Target, an ABC transporter substrate-binding protein from Gammaproteobacteria (possibly one domain of it): MKITQSLALLLACCTSGISFAQERIVSAGSAVTELILALGAEQQLVAVDVTSEVPSSLNLPTVGYHRRLAAEGLLTLEPTHLIGSDEMGPDTALQQLRSSGIQVNVINSDSTPQGLLTRIDQIAQIPHTEQHAQKLKENVQQ

Starting design, a 65-residue minibinder: MSFKEYFLKQFRKLADDFEKRMEAFMEYSKDDDDYSYEDIVKLALKDTIKLFWQRILLFLLKNRQ

Co-folded model of the target and the binder:
Amino acid sequence: MKITQSLALLLACCTSGISFAQERIVSAGSAVTELILALGAEQQLVAVDVTSEVPSSLNLPTVGYHRRLAAEGLLTLEPTHLIGSDEMGPDTALQQLRSSGIQVNVINSDSTPQGLLTRIDQIAQIPHTEQHAQKLKENVQQ
Amino acid sequence: MSFKEYFLKQFRKLADDFEKRMEAFMEYSKDDDDYSYEDIVKLALKDTIKLFWQRILLFLLKNRQ
């Protein structure tokens, strides 16, 4: 029956699911990268800054120093998100990335325990790892 | 690993971590860059210390289970 074939083809396209893309994250700053790793979200990384340490099995390219980002190199990676500290820059590179449709997520650099808890929550929302964020925070709330 | 052992391990890495950030910052600086050498030293040190302290806080969180 033609209707059933059309529905099956439509369902196959949906279940092939590649069009609902996982986030493609560039991490700018080793402090941000280490939180992404702690949240178990490393499979969504497409690049890290040059100072970040990640398992070599991830085969991730590096993007410059997080205070000296270059938009052109970052755009070739086709990221959905750039996550970095409020110290990342220059601002002109961030503006170029935003103009190209990239979500630029600026994460606080506050060294207090509250700053860390806030960073964990801010980052976890992007790769959807809120359960790992909650587990990391349990010891502070008790 | 005990907290003391972890703390000392991270503390011993500070000089190397600072050097890594200094070299990266200098390598990626351009002629039209407004960063003086003093700025690069201060910011690389700031980045190093913030990472060190975040590692200490994260260790404490992860080991309170």

The site combined charged loops with a nonpolar patch. The binder's first helix lay along target Thr51, Tyr65 and Arg68. Its second ran from target Arg67 and Glu87, past Ala31 and Glu34, to the patch around Pro113 and Leu116. All structures and binding effects here were computed estimates that only experiments could confirm. Each trial was built on and compared with the working design, the best so far, and edits were kept only where noted.

Trial 1, A44G+D47E, left computed binding about level. Binder Glu47 kept aspartate's salt bridge to target Arg67 and added a hydrogen bond to His66, while binder Lys46 lost its bridge to target Glu87. A longer acid seemed tolerable.

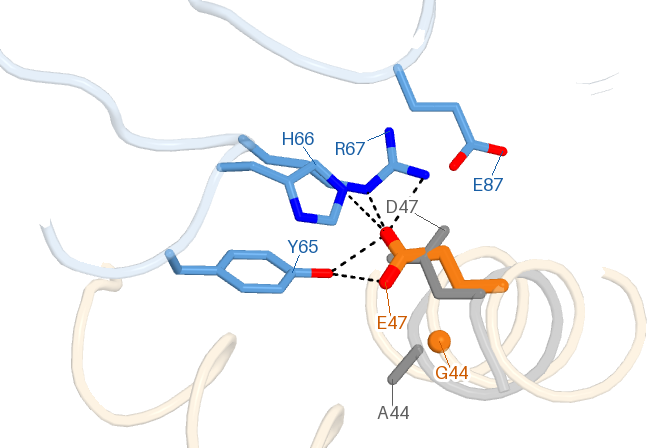
D47E and A44G near target Tyr65, His66, Arg67 and Glu87, with old side chains gray, new ones orange and target residues blue. Throughout, dashed lines are the polar contacts of just the one model drawn; a bond that most other predictions lack is treated as absent in the text.

Trial 2, R21I+A24E+Q54R+L57N, was strongly disfavored by the calculation. No reliable complex emerged. Binder Gln54 had hydrogen-bonded to target Arg119, so an arginine there may have met repulsion, although the other edits could also have been responsible.

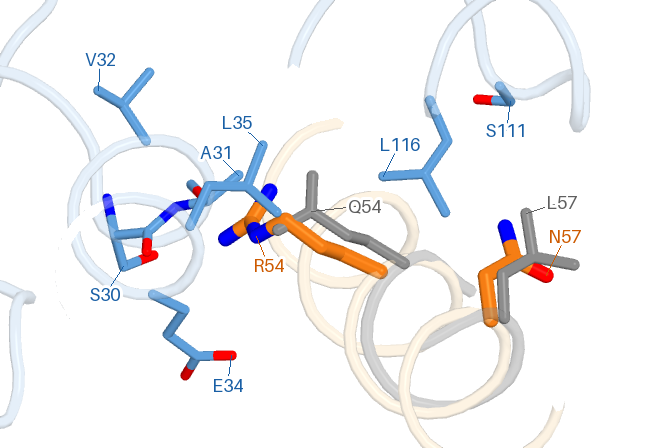
Q54R and L57N overlaid on the earlier pose, near target Ala31, Leu35, Ser111 and Leu116.

Trial 3, F25W+L43W+K46R+K50Q, was predicted to bind about as well. Both binder tryptophans still rested against target Arg67. Binder Arg46 added a salt bridge to target Asp86, while binder Gln50 gave up the one to target Glu87, possibly an even trade.

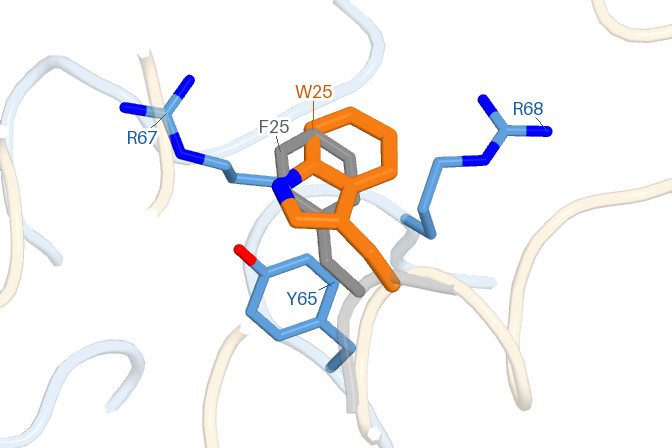
F25W beside target Tyr65, Arg67 and Arg68.

In trial 4, L43P+L61F, computed binding went down. Binder residue 61 shifted from target Val140 to Leu116. Binder Pro43 still touched target Arg67, but proline lacks a backbone amide hydrogen and may have disturbed the helix.

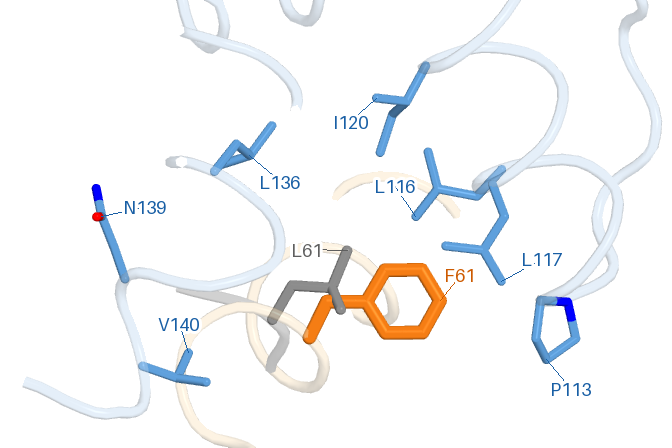
L61F among target Pro113, Leu116, Leu136 and Val140.

Trial 5, R21K+Y35T+L58A+R64I, was predicted to bind worse. Binder Lys21 kept the hydrogen bond to target Ser30 but left Tyr65. Binder Thr35 replaced ring packing against target Arg68 with a hydrogen bond, and binder Ile64 lost target Asn139. The cost may have come from thinner packing in several places.

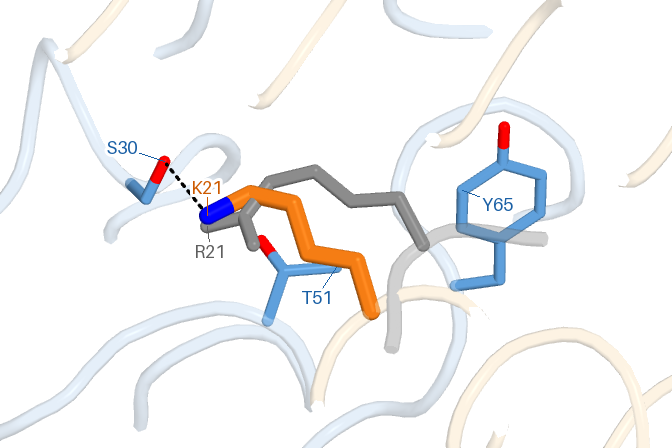
R21K beside target Ser30, Thr51 and Tyr65.

With trial 6, R21D+L43T+W53Y+Q54F, computed binding went down sharply. Binder Phe54 occupied glutamine's place but could not make its hydrogen bonds to target Arg119 and the Ala31 backbone. Binder Asp21 and Tyr53 lost bonds to target Ser30 and Ser111, respectively, suggesting a broad loss of polar anchoring.

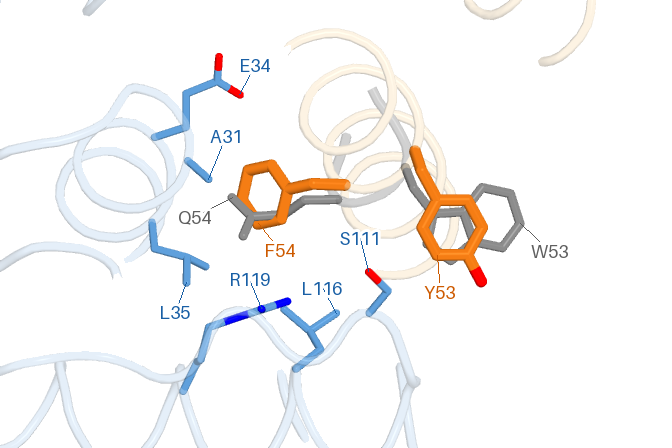
Q54F and W53Y near target Ala31, Leu35, Ser111 and Arg119.

Trial 7, R21K+Q54N, made little difference to the calculation. Binder Lys21 retained arginine's contacts this time. Binder Asn54 no longer reached target Leu35, Leu116 or the Ala31 backbone, yet still hydrogen-bonded to Arg119, which may explain why a shorter amide sufficed.

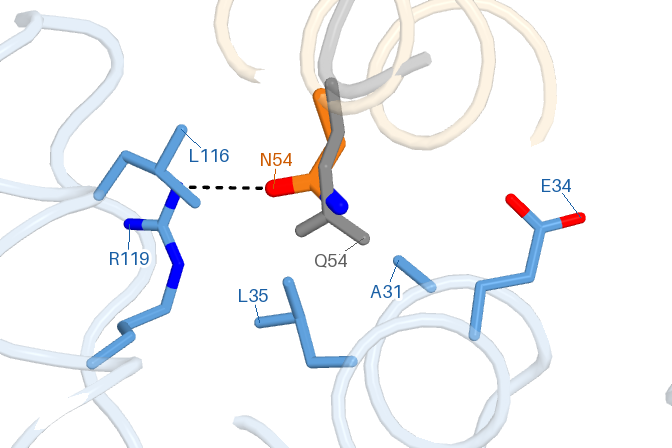
Q54N beside target Ala31, Leu35, Leu116 and Arg119.

After trial 8, R64E+Q65I, computed binding was essentially unchanged. The binder's tail left target Asn139 and only grazed Gln142. Even a charge reversal was tolerated, suggesting that the tail contributed little in this design.

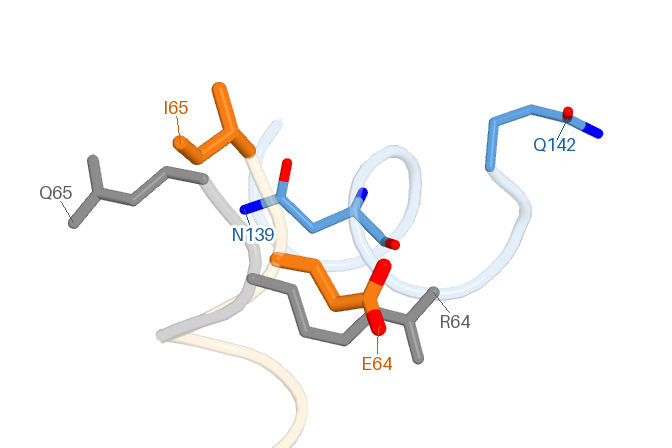
R64E and Q65I near target Asn139 and Gln142.

Trial 9, D33E+D47N+L57V+L58F, was predicted to bind far worse. Neutral binder Asn47 lost the salt bridge to target Arg67 and the hydrogen bond to Tyr65, bonding to Glu87 instead. Binder Glu33 also let go of target Arg68. Losing these charge pairs plausibly outweighed the new packing of binder Phe58 against target Leu116 and Leu136.

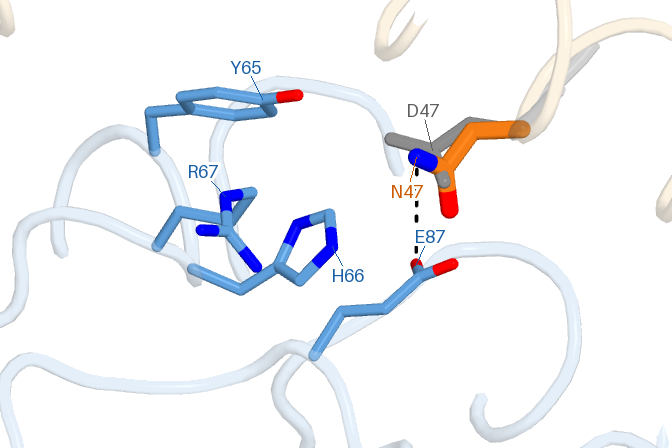
D47N beside target Tyr65, His66, Arg67 and Glu87.

Trial 10, Y28A+L43V, was favored by the calculation and became the working design. Binder Ala28 lost target Gly64 but still touched Tyr65 and Arg68, and binder Val43 stayed against target Arg67. Binder Asp34 gained a salt bridge to target Arg68. Removing the tyrosine ring may have let the binder's acidic loop settle around that arginine, though neither edit was tested alone.

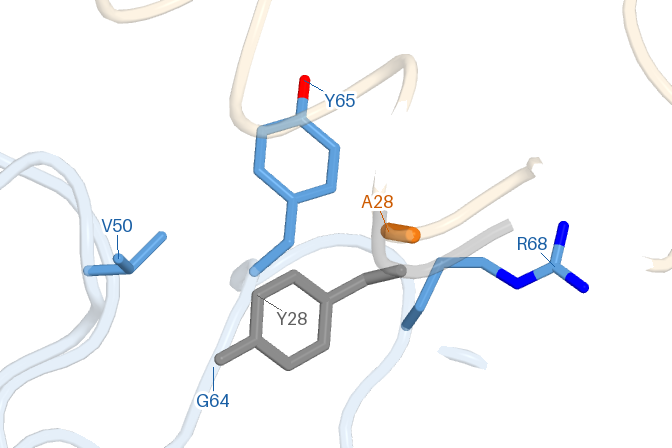
Y28A near target Val50, Gly64, Tyr65 and Arg68.

In trial 11, Q54K+L61K, computed binding went down steeply, and the binder could not be placed reliably. Both edits introduced positive charge, one where binder Gln54 had met target Arg119, the other where binder Leu61 had covered target Leu136 and Val140. Repulsion and the cost of burying a charge were plausible causes.

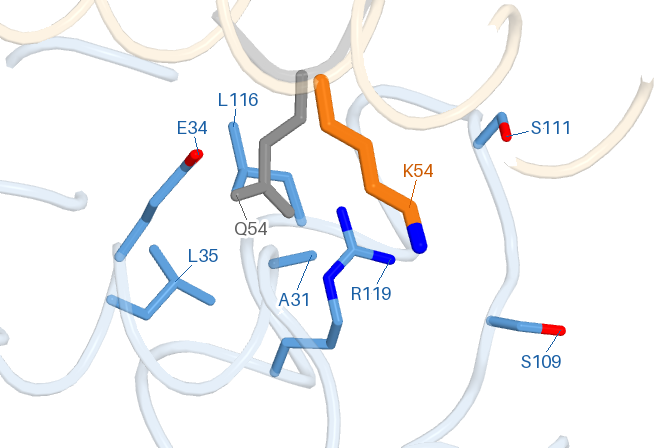
Q54K with target Ala31, Leu35, Leu116 and Arg119.

Trial 12, A24M+Q54W+L61V+R64S, was heavily disfavored by the calculation. Again there was no dependable structure to interpret. Binder Ala24 had sat against target Tyr65, and binder Gln54 among target Ala31, Leu35 and Leu116, so the larger replacements may not have fitted.

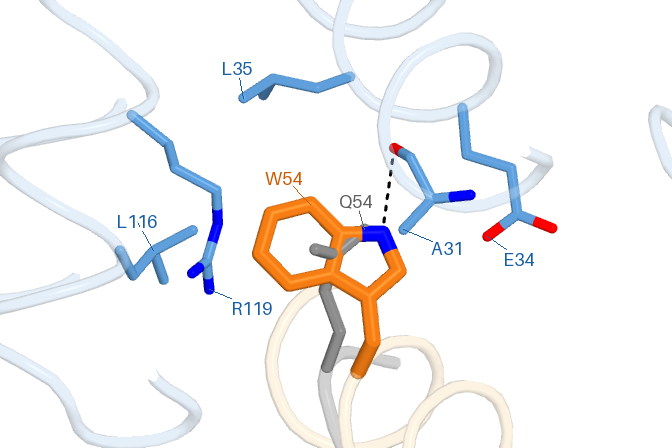
Q54W with target Ala31, Glu34, Leu35, Leu116 and Arg119.

Trial 13, F25Y+L51R+L57F+Q65N, was predicted to bind worse. Binder Arg51 formed salt bridges to target Glu34 and Glu53 but abandoned leucine's packing against Ser30 and Ala31. Binder Tyr25 also moved off target Arg67. The new charge pairs apparently did not repay the lost packing.

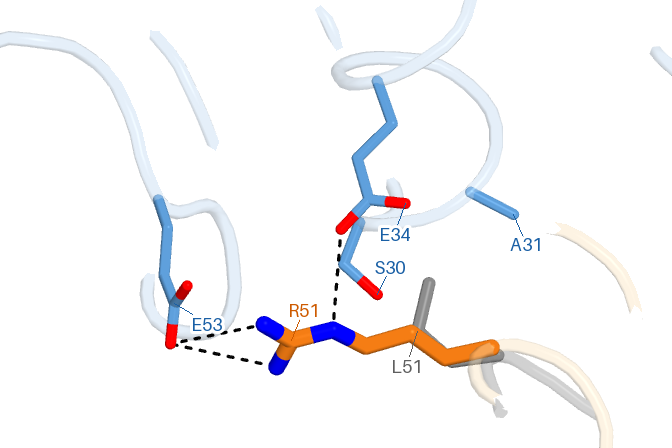
L51R near target Ser30, Ala31, Glu34 and Glu53.

Trial 14, Q54S+Q65L, sent computed binding down. Binder Ser54 only brushed target Ala31, losing glutamine's hydrogen bonds and its contact with Leu35 and Leu116. Since binder residue 65 had hardly engaged the target, serine's short reach was the likelier cause.

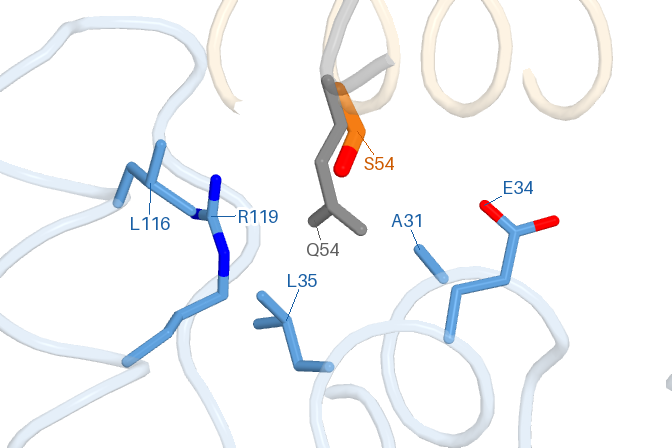
Q54S beside target Ala31, Leu35, Leu116 and Arg119.

In trial 15, V43L+L57N+L61I+K62Q, computed binding went up, and this became the working design. Binder Ile61 moved from target Leu136 and Val140 onto Pro113, Leu116, Leu117 and Lys137. Binder Gln62, replacing an unengaged lysine, hydrogen-bonded to the target backbone at Leu136 and Val140. Binder Asn57 kept contact with target Pro113 and added a bond to the Ser111 backbone, while the restored binder Leu43 stayed on target Arg67. Fuller cover of the nonpolar patch, bordered by hydrogen bonds, probably helped, but no single edit could be credited.

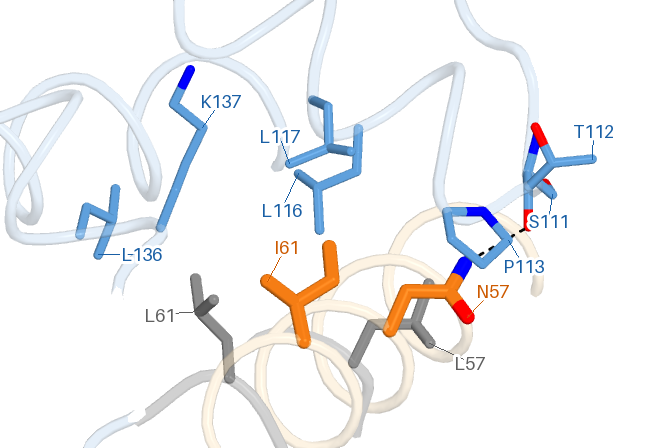
L61I and L57N among target Ser111, Pro113, Leu116, Leu117 and Lys137.

Trial 16, L51N+R64W, was predicted to bind much worse. Binder Asn51 gained hydrogen bonds to target Ser30, Ala31 and Glu34, but these may not have paid for stripping water from an amide where leucine had packed. Binder Trp64 also lost the tail's bonds to target Lys137 and Asn139.

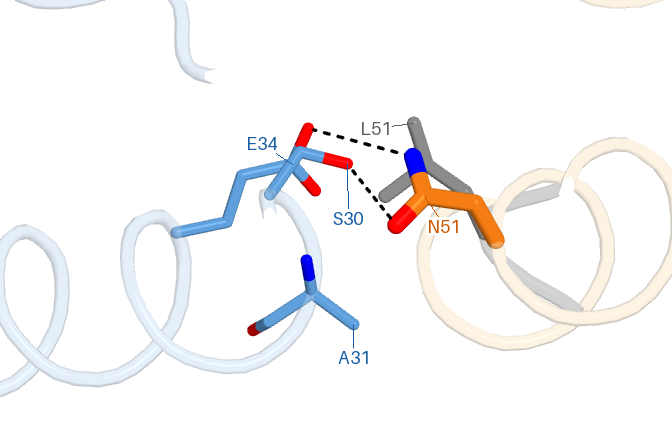
L51N beside target Ser30, Ala31 and Glu34.

Trial 17, F25I+Y35F+N57Q+R64S, was strongly disfavored by the calculation. Binder Ile25 lost the aromatic ring's contact with target Arg67 and Arg68. Binder Gln57 kept its bond to target Ser111 but left Pro113, and binder Ser64 no longer bonded to target Lys137. These losses may have added up.

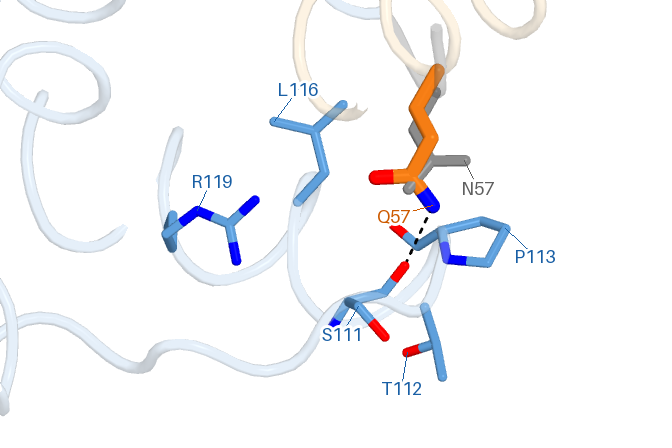
N57Q near target Ser111, Thr112 and Pro113.

With trial 18, K50Q+L51N+N57Y+Q62R, computed binding went far down. Binder Gln50 lost the salt bridge to target Glu87, and binder Tyr57 and Arg62 lost hydrogen bonds to the target backbone. K50Q had been tolerated in trial 3, so suspicion fell more on the other edits, including the repeated loss of binder Leu51.

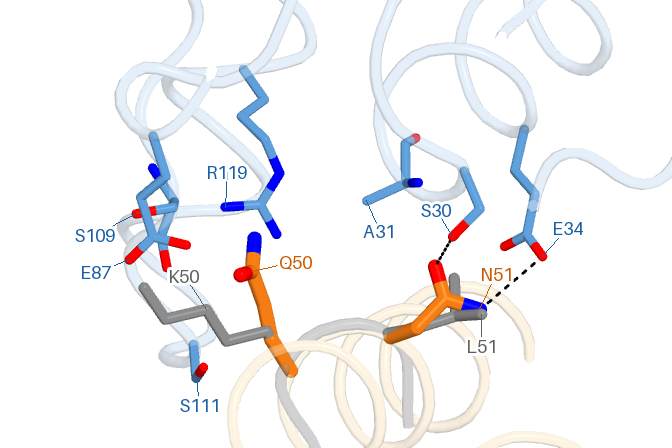
K50Q and L51N near target Ser30, Ala31, Glu34, Glu87 and Ser109.

Trial 19, A44S+K50R+R55N+R64H, was predicted to bind far worse. Binder Asn55 lost the salt bridge to target Glu34. Binder Arg50 still paired with target Glu87 but also approached the positive Arg67, and binder His64 lost the tail's hydrogen bonds. Poorer charge matching was one plausible explanation.

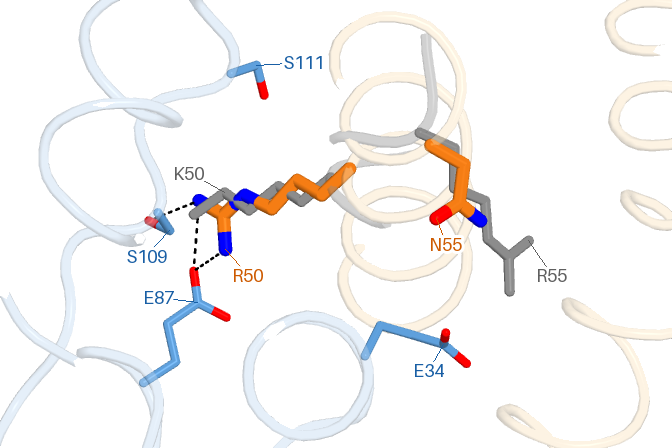
K50R and R55N near target Glu34, Glu87, Ser109 and Ser111.

The best design overall came from trial 15. It carried Y28A+L57N+L61I+K62Q, with binder position 43 back at leucine, and was predicted to bind far better than the start, in a confidently modelled complex.

Final design: MSFKEYFLKQFRKLADDFEKRMEAFMEASKDDDDYSYEDIVKLALKDTIKLFWQRINLFLIQNRQ

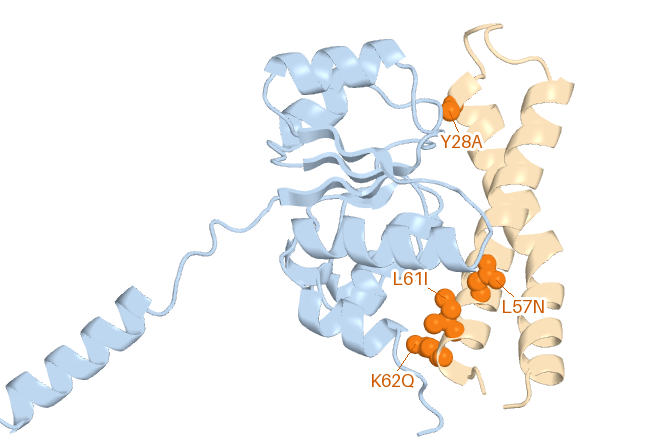
The whole final complex, with the target pale blue, the binder pale orange and side chains that differ from the start as orange spheres.

At the center of the interface, the predictions favored a neutral amide at binder position 54, glutamine or asparagine, within reach of target Arg119, and leucine at binder 51 against target Ser30 and Ala31. Around these they favored matched charges: an acid at binder 47 for target Arg67, an acidic binder loop for target Arg68, binder Arg55 for target Glu34, and a base at binder 46 or 50 for target Glu87. Binder Lys20, Arg21 and an aromatic residue at 25 covered the target loops bearing Thr51 and Tyr65.

The predicted gains came from grouped edits that included alanine at binder 28, isoleucine at 61 over the nonpolar patch, and amides at 57 and 62 that bonded to the target backbone. The calculation disfavored binders with charged, aromatic or very short side chains at 54, polar ones at 51, lysine at 61, proline at 43, or no charge at 47 or 55, although each was seen only alongside other edits.